Mutating an antibody Fv against a Favolaschia claudopus chromo shadow domain-containing protein

Target sequence: MSQFRDQPSWEPYVREIDAVEKNANGQLFVHLTWHTGDHERVDSATAHSKFPNLLLKYYEGNLRFRDS

Starting Fv: VH: QVQLVQSGAEVRKPGASTKVSCKASGYTFTSFGIHWVRQAPGQGLEWMGIIYPRKGDATYAQKLQGRVTMTRDTSTSTVYMELSSLRSEDTAVYYCARYLSVSGVPMLTIGYWGQGTLVTVSS VL: QSVLTQPSSVSGTPGQRVTISCSGSSSNIGLFGANWYQQLPGTAPKLLIYGNSNRPSGVPDRFSGSKSGTSASLAISGLQSEDEADYYCAAFDSSDASTVFGGGTKLTVL

Structure prediction before any mutation:
């Protein structure tokens, strides 16, 4: 458990988003690495609440645009 | 118990490269970043960067960008710092270091230091 | 220049209290707090204070730390001759995800 979980924003403490996983029920989970080097898996609601800007940047980097 | 054991002292000429090793033990190697910090004679501490052993990626101090490379070998729990295009002002003691853990909780505080490696750059 | 600002030297006599200041910014001490290191000649730095005011096991309680806004302070009470050393403040900095250090303070015990 990270010392940062009680912070209102995790944006300063998260180094990167490693992956977004989807389970069999369609639920999304976000894998992150803290600046300490420690890894954590969180549900999508937590990610939206605690690090929305990092999450948006991650999704924007993974966009695909359809051809005609 | 956490230990960071560094390679021995080196003497290099200007323009050469140096590669210092840091062998970690007493903890899960892939769970913590390893910092490199140097100290020129009579000077203060200068942060050089951090390597994250799980994926092997690093963040470097902007002043050293382009001259420093950090790598790791997970099979030997060892990190390496290579500094190229050496100058006399790169003469320093080079430390590897790890973040503190308190009751299993990682902190953003350097808490464990290697013994240091003197690198002397002289013509 | 160092990112964190410390006085270059302080002095005191045995038994006295001395303080060492450290001035930072909202991207480092303001957000993450400060840590303090003691460095004896010829040795690696040793952690004295983490998270502004916490002492690791083995650090005497005459060492104390505090934070106010973007600044931090180390206090050494009951000064002893073995406290003569260099002292560094440090903090994580969000602007480039780095660790920043003060320039160091030489403490002389008179």
């Amino acid at each position: 458990m990270s010392q940062f979980r009680d912070q209102p924003s995790w944006e300063p403490y998260v180094r990167e988003i490693d992956a977004v996983e989807k389970n069999a029920n369609g639920q999304l989970f976000v894998h992150l690495t803290w600046h300490t080097g420690d890894h954590e898996r969180v549900d999508s609601a937590t990610a939206h609440s605690k690090f929305p800007n990092l999450l948006l940047k991650y999704y924007e980097g993974n966009l695909r645009f359809r051809d005609s | 118990q956490v230990q960071l054991v560094q390679s021995g002292a080196e003497v290099r000429k200007p323009g050469a490269s140096t590669k210092v090793s840091c062998k970690a033990s007493g903890y899960t190697f892939t769970s913590f970043g390893i910092h490199w910090v140097r100290q020129a004679p009579g000077q203060g501490l200068e942060w050089m960067g951090i390597i994250y052993p799980r994926k092997g990626d690093a963040t470097y101090a902007q002043k050293l960008q382009g001259r420093v490379t950090m790598t790791r070998d997970t099979s030997t729990s060892t990190v390496y710092m290579e500094l190229s295009s050496l100058r006399s002002e790169d003469t320093a003691v080079y430390y590897c270091a790890r973040y503190l853990s308190v009751s299993g909780v990682p902190m953003l505080t350097i808490g464990y230091w290697g013994q240091g490696t003197l690198v002397t750059v002289s013509s | 220049q160092s990112v964190l600002t410390q006085p270059s030297s302080v002095s005191g006599t045995p038994g006295q209290r001395v303080t060492i200041s450290c001035s930072g910014s909202s991207s480092n001490i303001g957000l993450f707090g400060a840590n303090w290191y003691q460095q004896l000649p010829g040795t690696a730095p040793k952690l004295l204070i983490y998270g502004n005011s916490n002492r690791p096991s083995g650090v005497p309680d005459r060492f104390s730390g505090s934070k106010s806004g973007t600044s931090a302070s180390l206090a050494i009470s009951g000064l002893q001759s073995e406290d003569e050393a260099d002292y560094y403040c440090a903090a994580f900095d969000s602007s480039d995800a780095s660790t920043v250090f003060g320039g160091g303070t030489k403490l002389t015990v008179l």

The site on this fungal protein spans strand residues (Arg15, Glu16, Asp18, Thr33, Trp34, Gly37, Asp38, His39), loop residues (Gln3, Phe4, Gln7, His35, Thr36) and helical Pro12 and Tyr13. Binder residues are marked HC for heavy chain or LC for light chain, and unmarked residues belong to the target. Numbering runs sequentially along each chain, without an antibody scheme.

All structures and outcomes here come from computational prediction, and none is measured. Each round mutates the current lead, initially the starting Fv, and is compared with it.

Round 1. HC Ile50 to Asp changes a CDR-H2 residue that only grazes His35. With this mutation, the Fv is predicted to bind much less strongly. No reliable complex emerges, and the lead is unchanged. So light a contact does little to explain the loss, though a charge may be costly in a partly buried position.

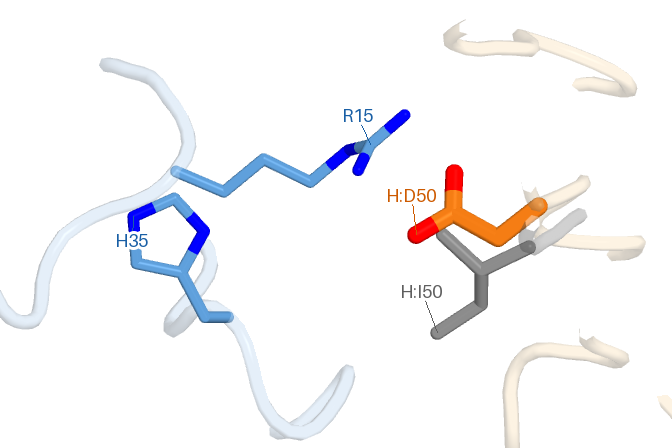
HC Ile50 to Asp near Arg15 and His35, with the old side chain gray, the new one orange and target residues blue. Here and below, any dashes link polar atoms that lie close in one sampled model; the text follows the consensus of the predictions, so the two can differ.

Round 2. HC Lys55 to Asp reverses a CDR-H2 charge that forms salt bridges with Glu16 and Asp18. The predicted affinity trails that of the current lead, which stays. HC Asp55 finds a salt bridge with Arg15 but sits close to the like charge of Glu16. One new ion pair apparently cannot make up for the lost pairings and the added repulsion.

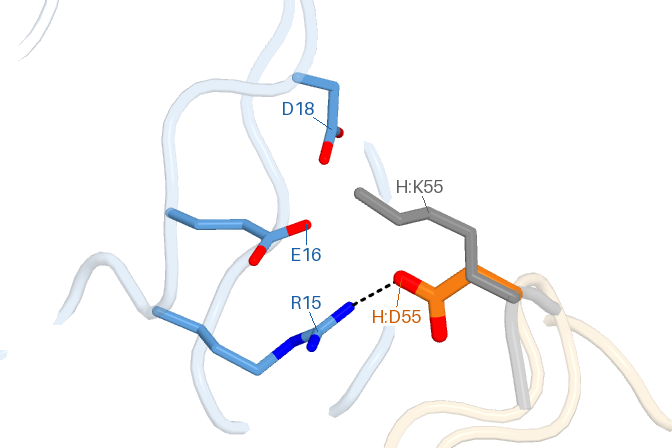
HC Lys55 to Asp beside Arg15, Glu16 and Asp18.

Round 3. HC Gly33 to Glu adds a side chain in CDR-H1, where the glycine makes a backbone-to-backbone hydrogen bond with Thr36. The variant is predicted to be strongly affinity-lowering and is dropped. It cannot be placed on the target with confidence. Main chains must approach closely to bond, and a long, charged side chain probably fits that space poorly.

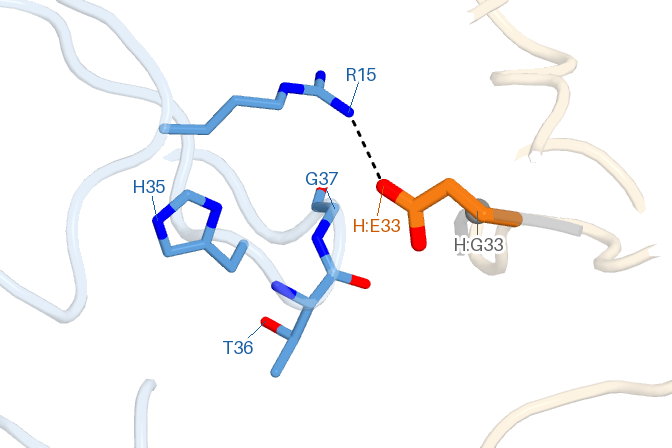
HC Gly33 to Glu among Arg15, His35, Thr36 and Gly37.

Round 4. HC Leu108 to Gln alters a CDR-H3 residue resting against Phe4, His35 and Thr36. In short, the prediction is much worse, and the leucine stays. The binding geometry is uncertain. Glutamine is of similar size but needs hydrogen-bond partners, so it probably substitutes badly for a hydrocarbon nestled against rings.

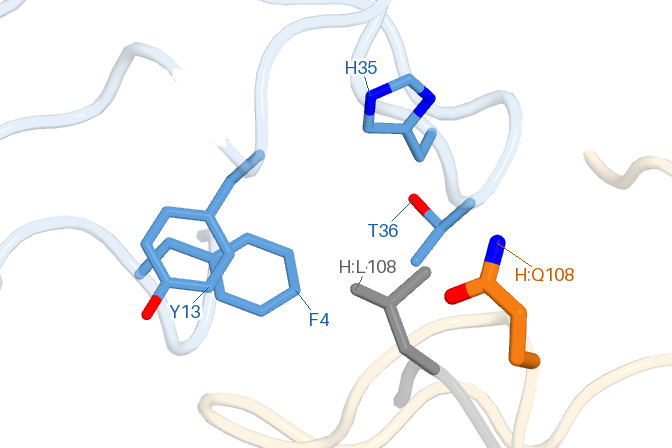
HC Leu108 to Gln, laid onto the earlier pose, with Phe4, Tyr13, His35 and Thr36.

Round 5. HC Thr59 to Gln, HC Tyr99 to Lys and HC Pro106 to Phe come together. The CDR-H2 threonine hydrogen-bonds to Arg15, while the two CDR-H3 residues lie against Thr36. Edited this way, the Fv is expected to bind far less strongly, so none is kept. There is no dependable complex to inspect. Disturbing both contacts with Thr36 is a plausible cause, but the three effects cannot be separated.

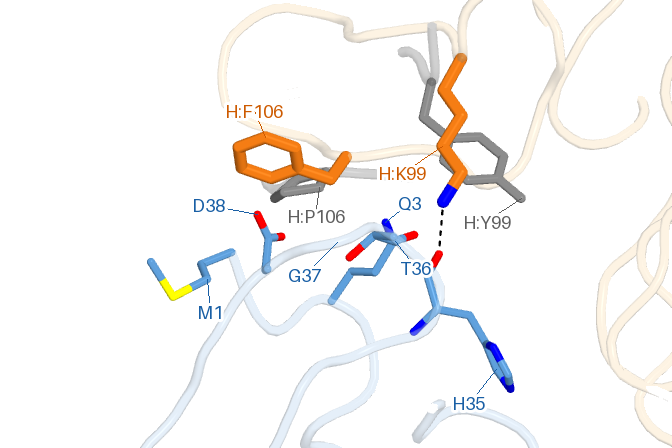
HC Pro106 to Phe and HC Tyr99 to Lys, with Met1, Gln3 and the His35 to Asp38 stretch.

Round 6. HC Tyr99 to Asn, HC Leu108 to Ile and LC Phe92 to Tyr are combined. HC Tyr99 contacts Thr36, HC Leu108 contacts Phe4, His35 and Thr36, and LC Phe92 in CDR-L3 leans on His35. The computed affinity falls far below that of the current lead, and the set is discarded. Its placement is unresolved. Removing a ring, moving a branch and adding a hydroxyl could each upset the fit around His35 and Thr36.

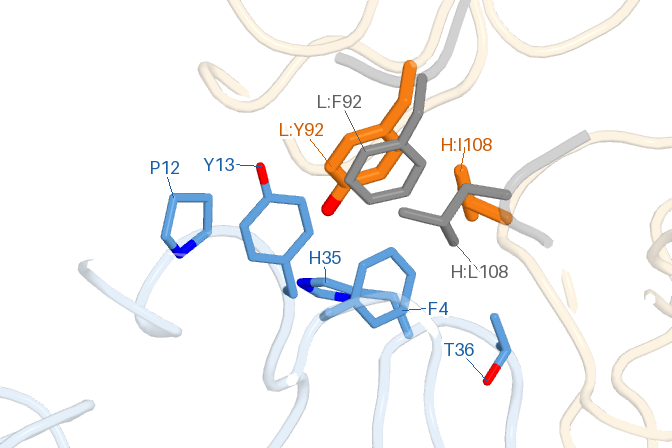
HC Leu108 to Ile and LC Phe92 to Tyr, laid onto the earlier pose, with Phe4, Pro12, Tyr13, His35 and Thr36.

Round 7. HC Met107 to Glu replaces a CDR-H3 side chain lying against Gln3. The variant is predicted to be affinity-enhancing and becomes the current lead. HC Glu107 forms a backbone hydrogen bond to Gln3, while HC Pro106 loses contact with Thr36. The gain may reflect a repositioned loop more than any need for negative charge.

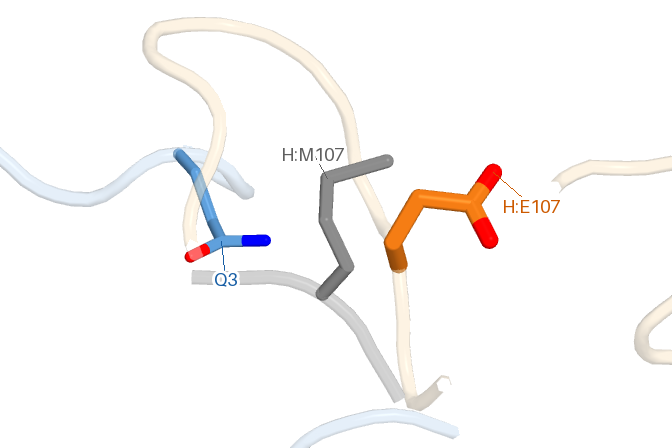
HC Met107 to Glu beside Gln3, with the old binder laid onto the new pose.

Round 8. HC Gly33 to Ala adds a methyl group at the residue whose backbone bonds to that of Thr36. In a word, the prediction is better, and this is the new lead. The hydrogen bond persists, so the contacts offer no clear explanation. Alanine may stiffen the backbone or fill a small gap that could not accommodate the glutamate of round 3.

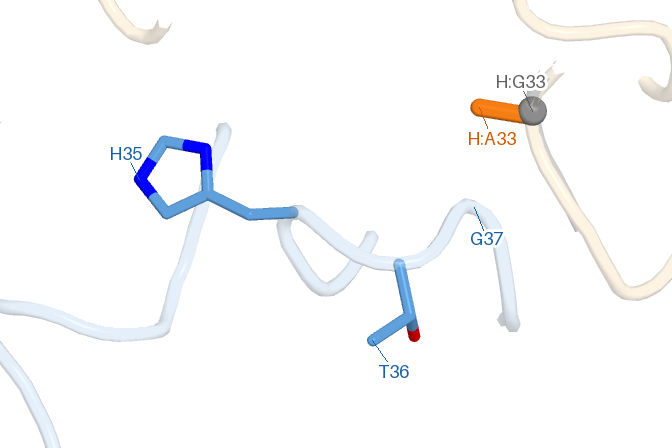
HC Gly33 to Ala next to His35, Thr36 and Gly37.

Round 9. HC Gly104 to Asn, HC Glu107 to Leu and LC Leu31 to Thr are applied together. Neither HC Gly104 in CDR-H3 nor LC Leu31 in CDR-L1 has a steady target contact, and HC Glu107 now only brushes Gln3 and Thr36. With these changes, the Fv is predicted to bind more strongly, and all three carry forward. HC Leu107 makes a backbone hydrogen bond to Gln3, HC Asn104 grazes Gln3, and the unmutated HC Ser101 gains a hydrogen bond to it. LC Thr31 stays clear of the target. CDR-H3 seems better seated around Gln3, although no single mutation can be credited.

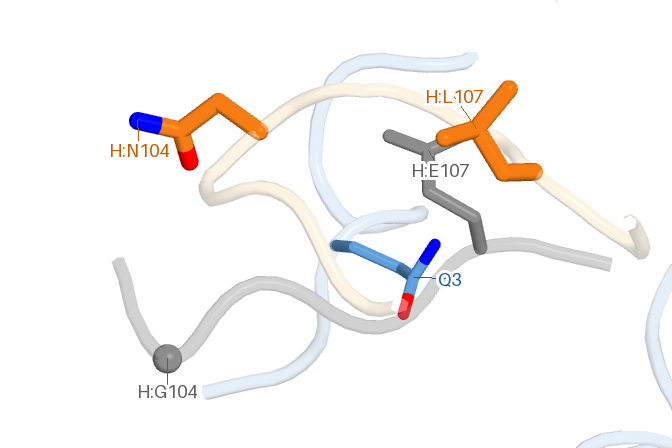
HC Glu107 to Leu and HC Gly104 to Asn around Gln3.

Round 10. HC Arg54 to Ser shortens a CDR-H2 residue that, in the current lead, forms a salt bridge with Asp18, hydrogen-bonds to Thr33 and rests on His39. The predicted affinity is below the lead's, so arginine stays. HC Ser54 still touches His39 and hydrogen-bonds to it, but no longer engages Asp18 or Thr33. Both the reach and the charge of arginine probably matter.

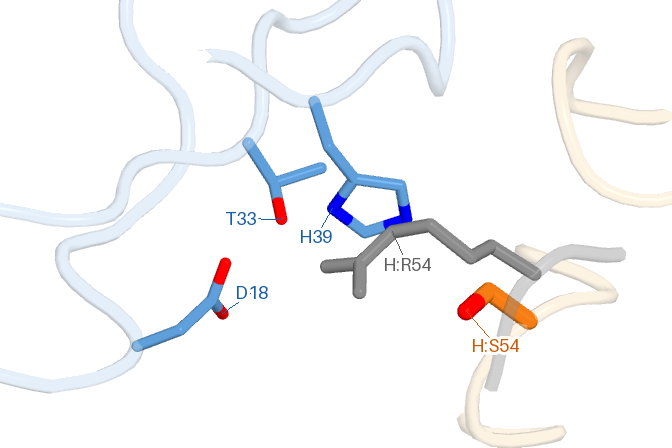
HC Arg54 to Ser with Asp18, Thr33 and His39.

Round 11. HC Lys55 to His, HC Asn104 to Ser and LC Phe32 to Leu are combined. The lysine pairs with Glu16 and Asp18, the asparagine skims Gln3, and the CDR-L1 phenylalanine covers Pro12 and Tyr13. The variant is computed to be affinity-lowering and is set aside. HC His55 and HC Ser104 have no lasting contacts, LC Leu32 reaches only Tyr13, and the bond from HC Ser101 to Gln3 disappears. The missing salt bridges are a likely contributor, consistent with round 2, but the other losses may count too.

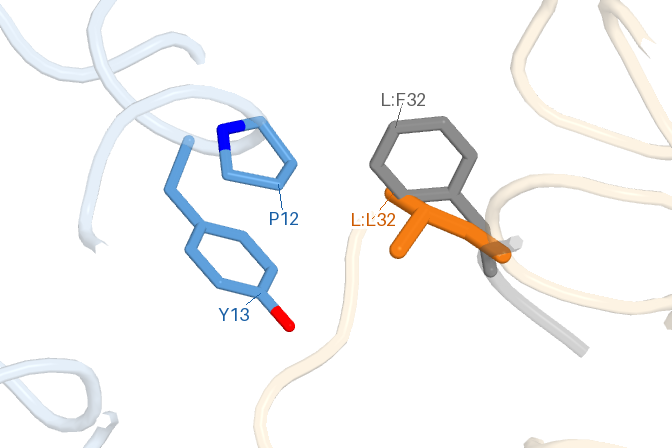
LC Phe32 to Leu against Pro12 and Tyr13.

Round 12. HC Arg54 to Glu reverses the charge that engages Asp18, at a residue also contacting Thr33 and His39. Put briefly, the prediction is far worse, and the lead holds. HC Glu54 retains only the His39 contact. Elsewhere, HC Ser101 and HC Val105 lose their hydrogen bonds to Gln3, and HC Pro106 moves from Phe4 to Thr36. HC Leu108 picks up Phe4, and HC Tyr52 bonds to the His35 backbone. The drop exceeds that with serine, suggesting that an acid facing this acidic patch costs more than simply removing the positive charge.

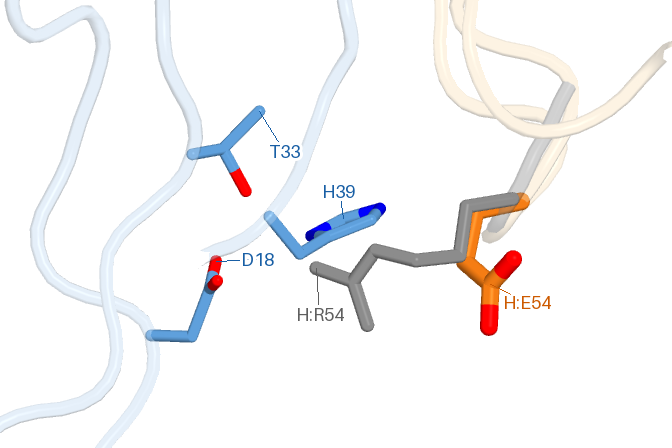
HC Arg54 to Glu with Asp18, Thr33 and His39.

Round 13. HC Ser31 to Glu, HC Lys55 to Gln and LC Phe32 to Tyr come together. The CDR-H1 serine bonds backbone to backbone with Asp38, the lysine bridges Glu16 and Asp18, and the phenylalanine lies on Pro12 and Tyr13. So mutated, the Fv is expected to bind much less strongly and is not retained. No trustworthy arrangement is found. Neutralizing the lysine while adding an acid near Asp38 plausibly spoils the charge match, though the tyrosine may also contribute.

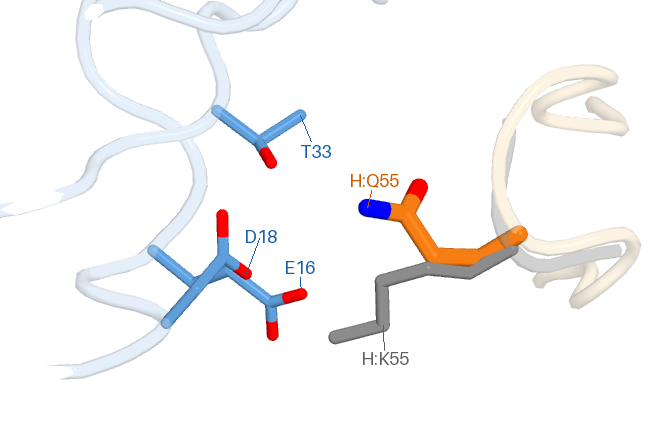
HC Lys55 to Gln, laid onto the earlier pose, with Glu16, Asp18 and Thr33.

Round 14. HC Pro106 to His changes a CDR-H3 residue that now nestles against Phe4, Gln7 and Tyr13. The modelled affinity trails the current lead's by a wide margin, and proline stays. HC His106 instead contacts Thr36 and Asp38 and makes a backbone-to-backbone hydrogen bond with Met1. HC Ser101 and HC Val105 lose their bonds to Gln3, although the valine still touches it, and HC Tyr52 gains contacts with His35. Proline probably supplies both a compact nonpolar surface and a constraint on loop shape.

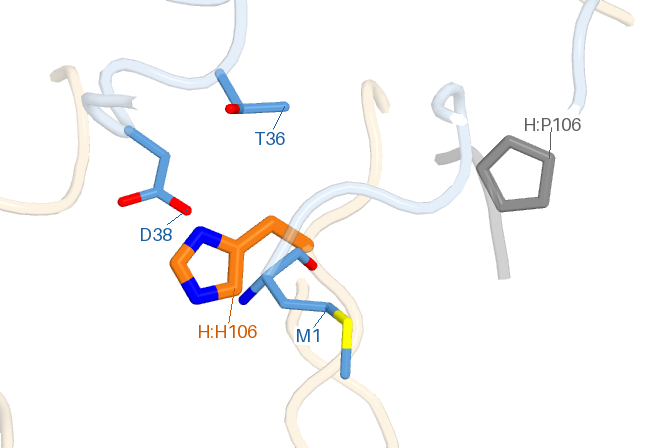
HC Pro106 to His with Met1, Thr36 and Asp38, the old binder laid onto the new pose.

Round 15. HC Leu107 to Thr puts a smaller, polar side chain where a backbone hydrogen bond holds Gln3. The variant is predicted to be roughly affinity-preserving, and the lead keeps its leucine. HC Thr107 maintains that bond, which fits a position working mainly through its backbone. The bond from HC Ser101 to Gln3 disappears, suggesting that it is dispensable on its own.

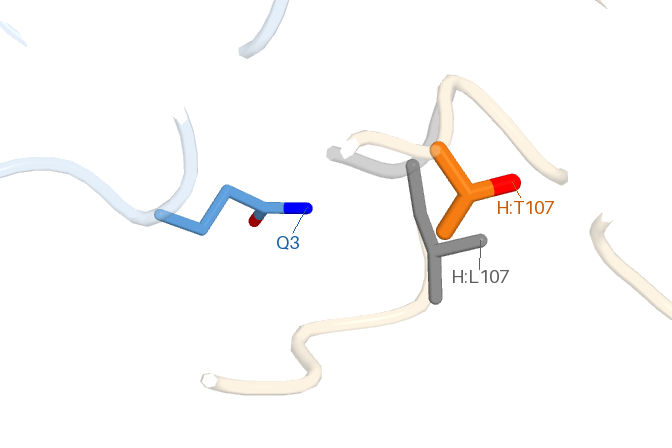
HC Leu107 to Thr beside Gln3.

Round 16. HC Arg54 to Thr, HC Val102 to Ile and HC Pro106 to Leu are combined. The arginine engages Asp18, Thr33 and His39, the CDR-H3 valine grazes Gln3, and the proline meets Phe4, Gln7 and Tyr13. Summed up, the prediction is much worse, and none is adopted. HC Thr54 touches and hydrogen-bonds to His39 alone, HC Ile102 has no steady contact, and HC Leu106 lies against Ser2, Phe4 and Asp38. The Gln3 bonds of HC Ser101 and HC Val105 go, while HC Tyr52 gains a bond to the His35 backbone and HC Leu108 reaches Phe4. Rounds 10 and 14 make the arginine and proline replacements likely causes, but their shares are unknown.

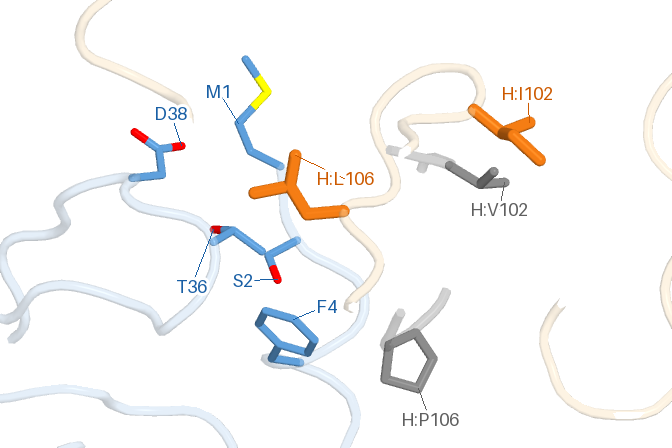
HC Pro106 to Leu and HC Val102 to Ile with Met1, Ser2, Phe4, Thr36 and Asp38, the old binder laid onto the new pose.

Round 17. HC Phe32 to Leu removes a CDR-H1 ring that only lightly touches Thr36 and Gly37. With this change, the Fv is predicted to bind less strongly, so the lead stands. HC Leu32 and HC Pro106 now rest on Thr36, HC Leu107 lies against Gln3, and HC Tyr52 bonds to the His35 backbone. However, the proline leaves Phe4, and HC Ser101 and HC Val105 lose their bonds to Gln3. The ring may act indirectly, by supporting the position of CDR-H3.

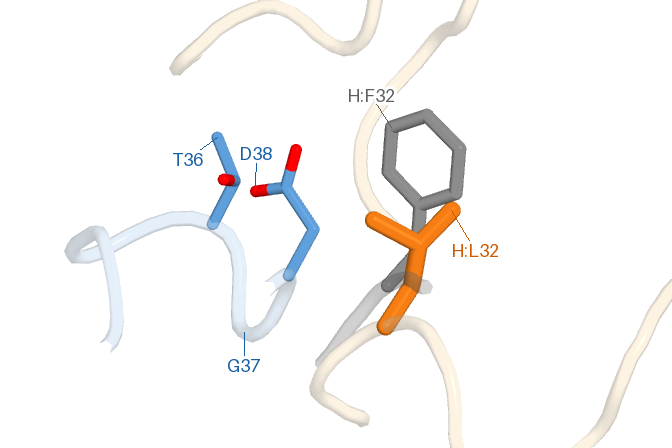
HC Phe32 to Leu near Thr36, Gly37 and Asp38.

Round 18. HC Tyr52 to Lys replaces a CDR-H2 ring lying against Arg15 and Gly37. The predicted affinity is far below that of the current lead, and the mutation is dropped. No convincing complex results. Lysine probably loses the flat packing surface while bringing a positive charge next to Arg15.

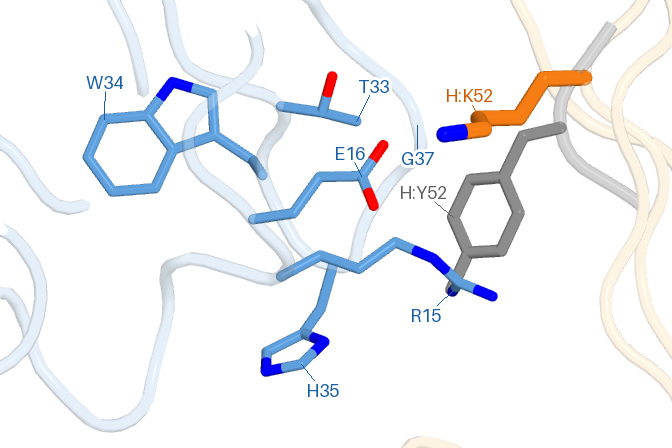
HC Tyr52 to Lys among Arg15, Glu16, Thr33, Trp34, His35 and Gly37.

The best design overall is the lead from round 9, carrying HC Gly33 to Ala, HC Gly104 to Asn, HC Met107 to Leu (by way of Glu) and LC Leu31 to Thr. Its interface is modelled with confidence, and it is predicted to bind far better than the starting Fv.

Final Fv: VH: QVQLVQSGAEVRKPGASTKVSCKASGYTFTSFAIHWVRQAPGQGLEWMGIIYPRKGDATYAQKLQGRVTMTRDTSTSTVYMELSSLRSEDTAVYYCARYLSVSNVPLLTIGYWGQGTLVTVSS VL: QSVLTQPSSVSGTPGQRVTISCSGSSSNIGTFGANWYQQLPGTAPKLLIYGNSNRPSGVPDRFSGSKSGTSASLAISGLQSEDEADYYCAAFDSSDASTVFGGGTKLTVL

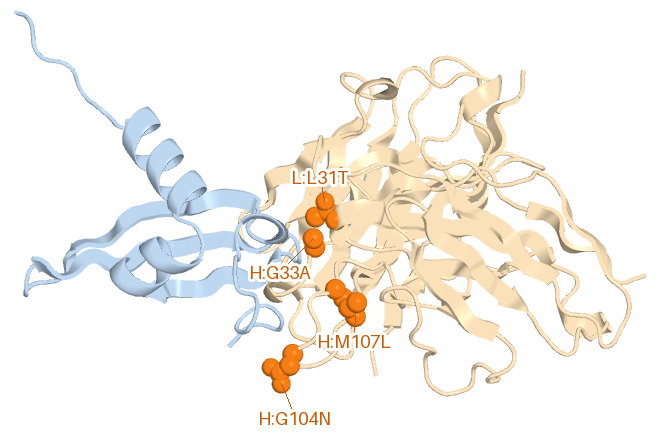
The whole final complex, with the target pale blue, the binder pale orange and the side chains that differ from the start as orange spheres.

The predictions favor a binder that matches the target's charges locally. Long, positive side chains at HC 54 and HC 55 suit Glu16 and Asp18, whereas neighboring Arg15 takes the ring of HC Tyr52 and a salt bridge from HC Asp57. Acids at HC 54 or HC 55, and lysine at HC 52, are disfavored.

Along His35 to Asp38, the favored fit is close, with backbone hydrogen bonds from HC Ser31 and a small residue at HC 33, where alanine does best of those tried. Nonpolar HC Leu108 meets His35. HC Tyr99, LC Phe92 and LC Phe32 add aromatic contacts with Thr36, His35 and the Pro12 and Tyr13 pair, respectively, though none was mutated alone. Acids at HC 33 or HC 50 and glutamine at HC 108 are best avoided.

Toward the target's N-terminus, the predictions favor a CDR-H3 that keeps HC Pro106 against Phe4, Gln7 and Tyr13 and holds Gln3 through backbone bonds at HC 105 and HC 107. Leucine and threonine serve about equally at HC 107, while HC Pro106 and the seemingly peripheral HC Phe32 are better left in place.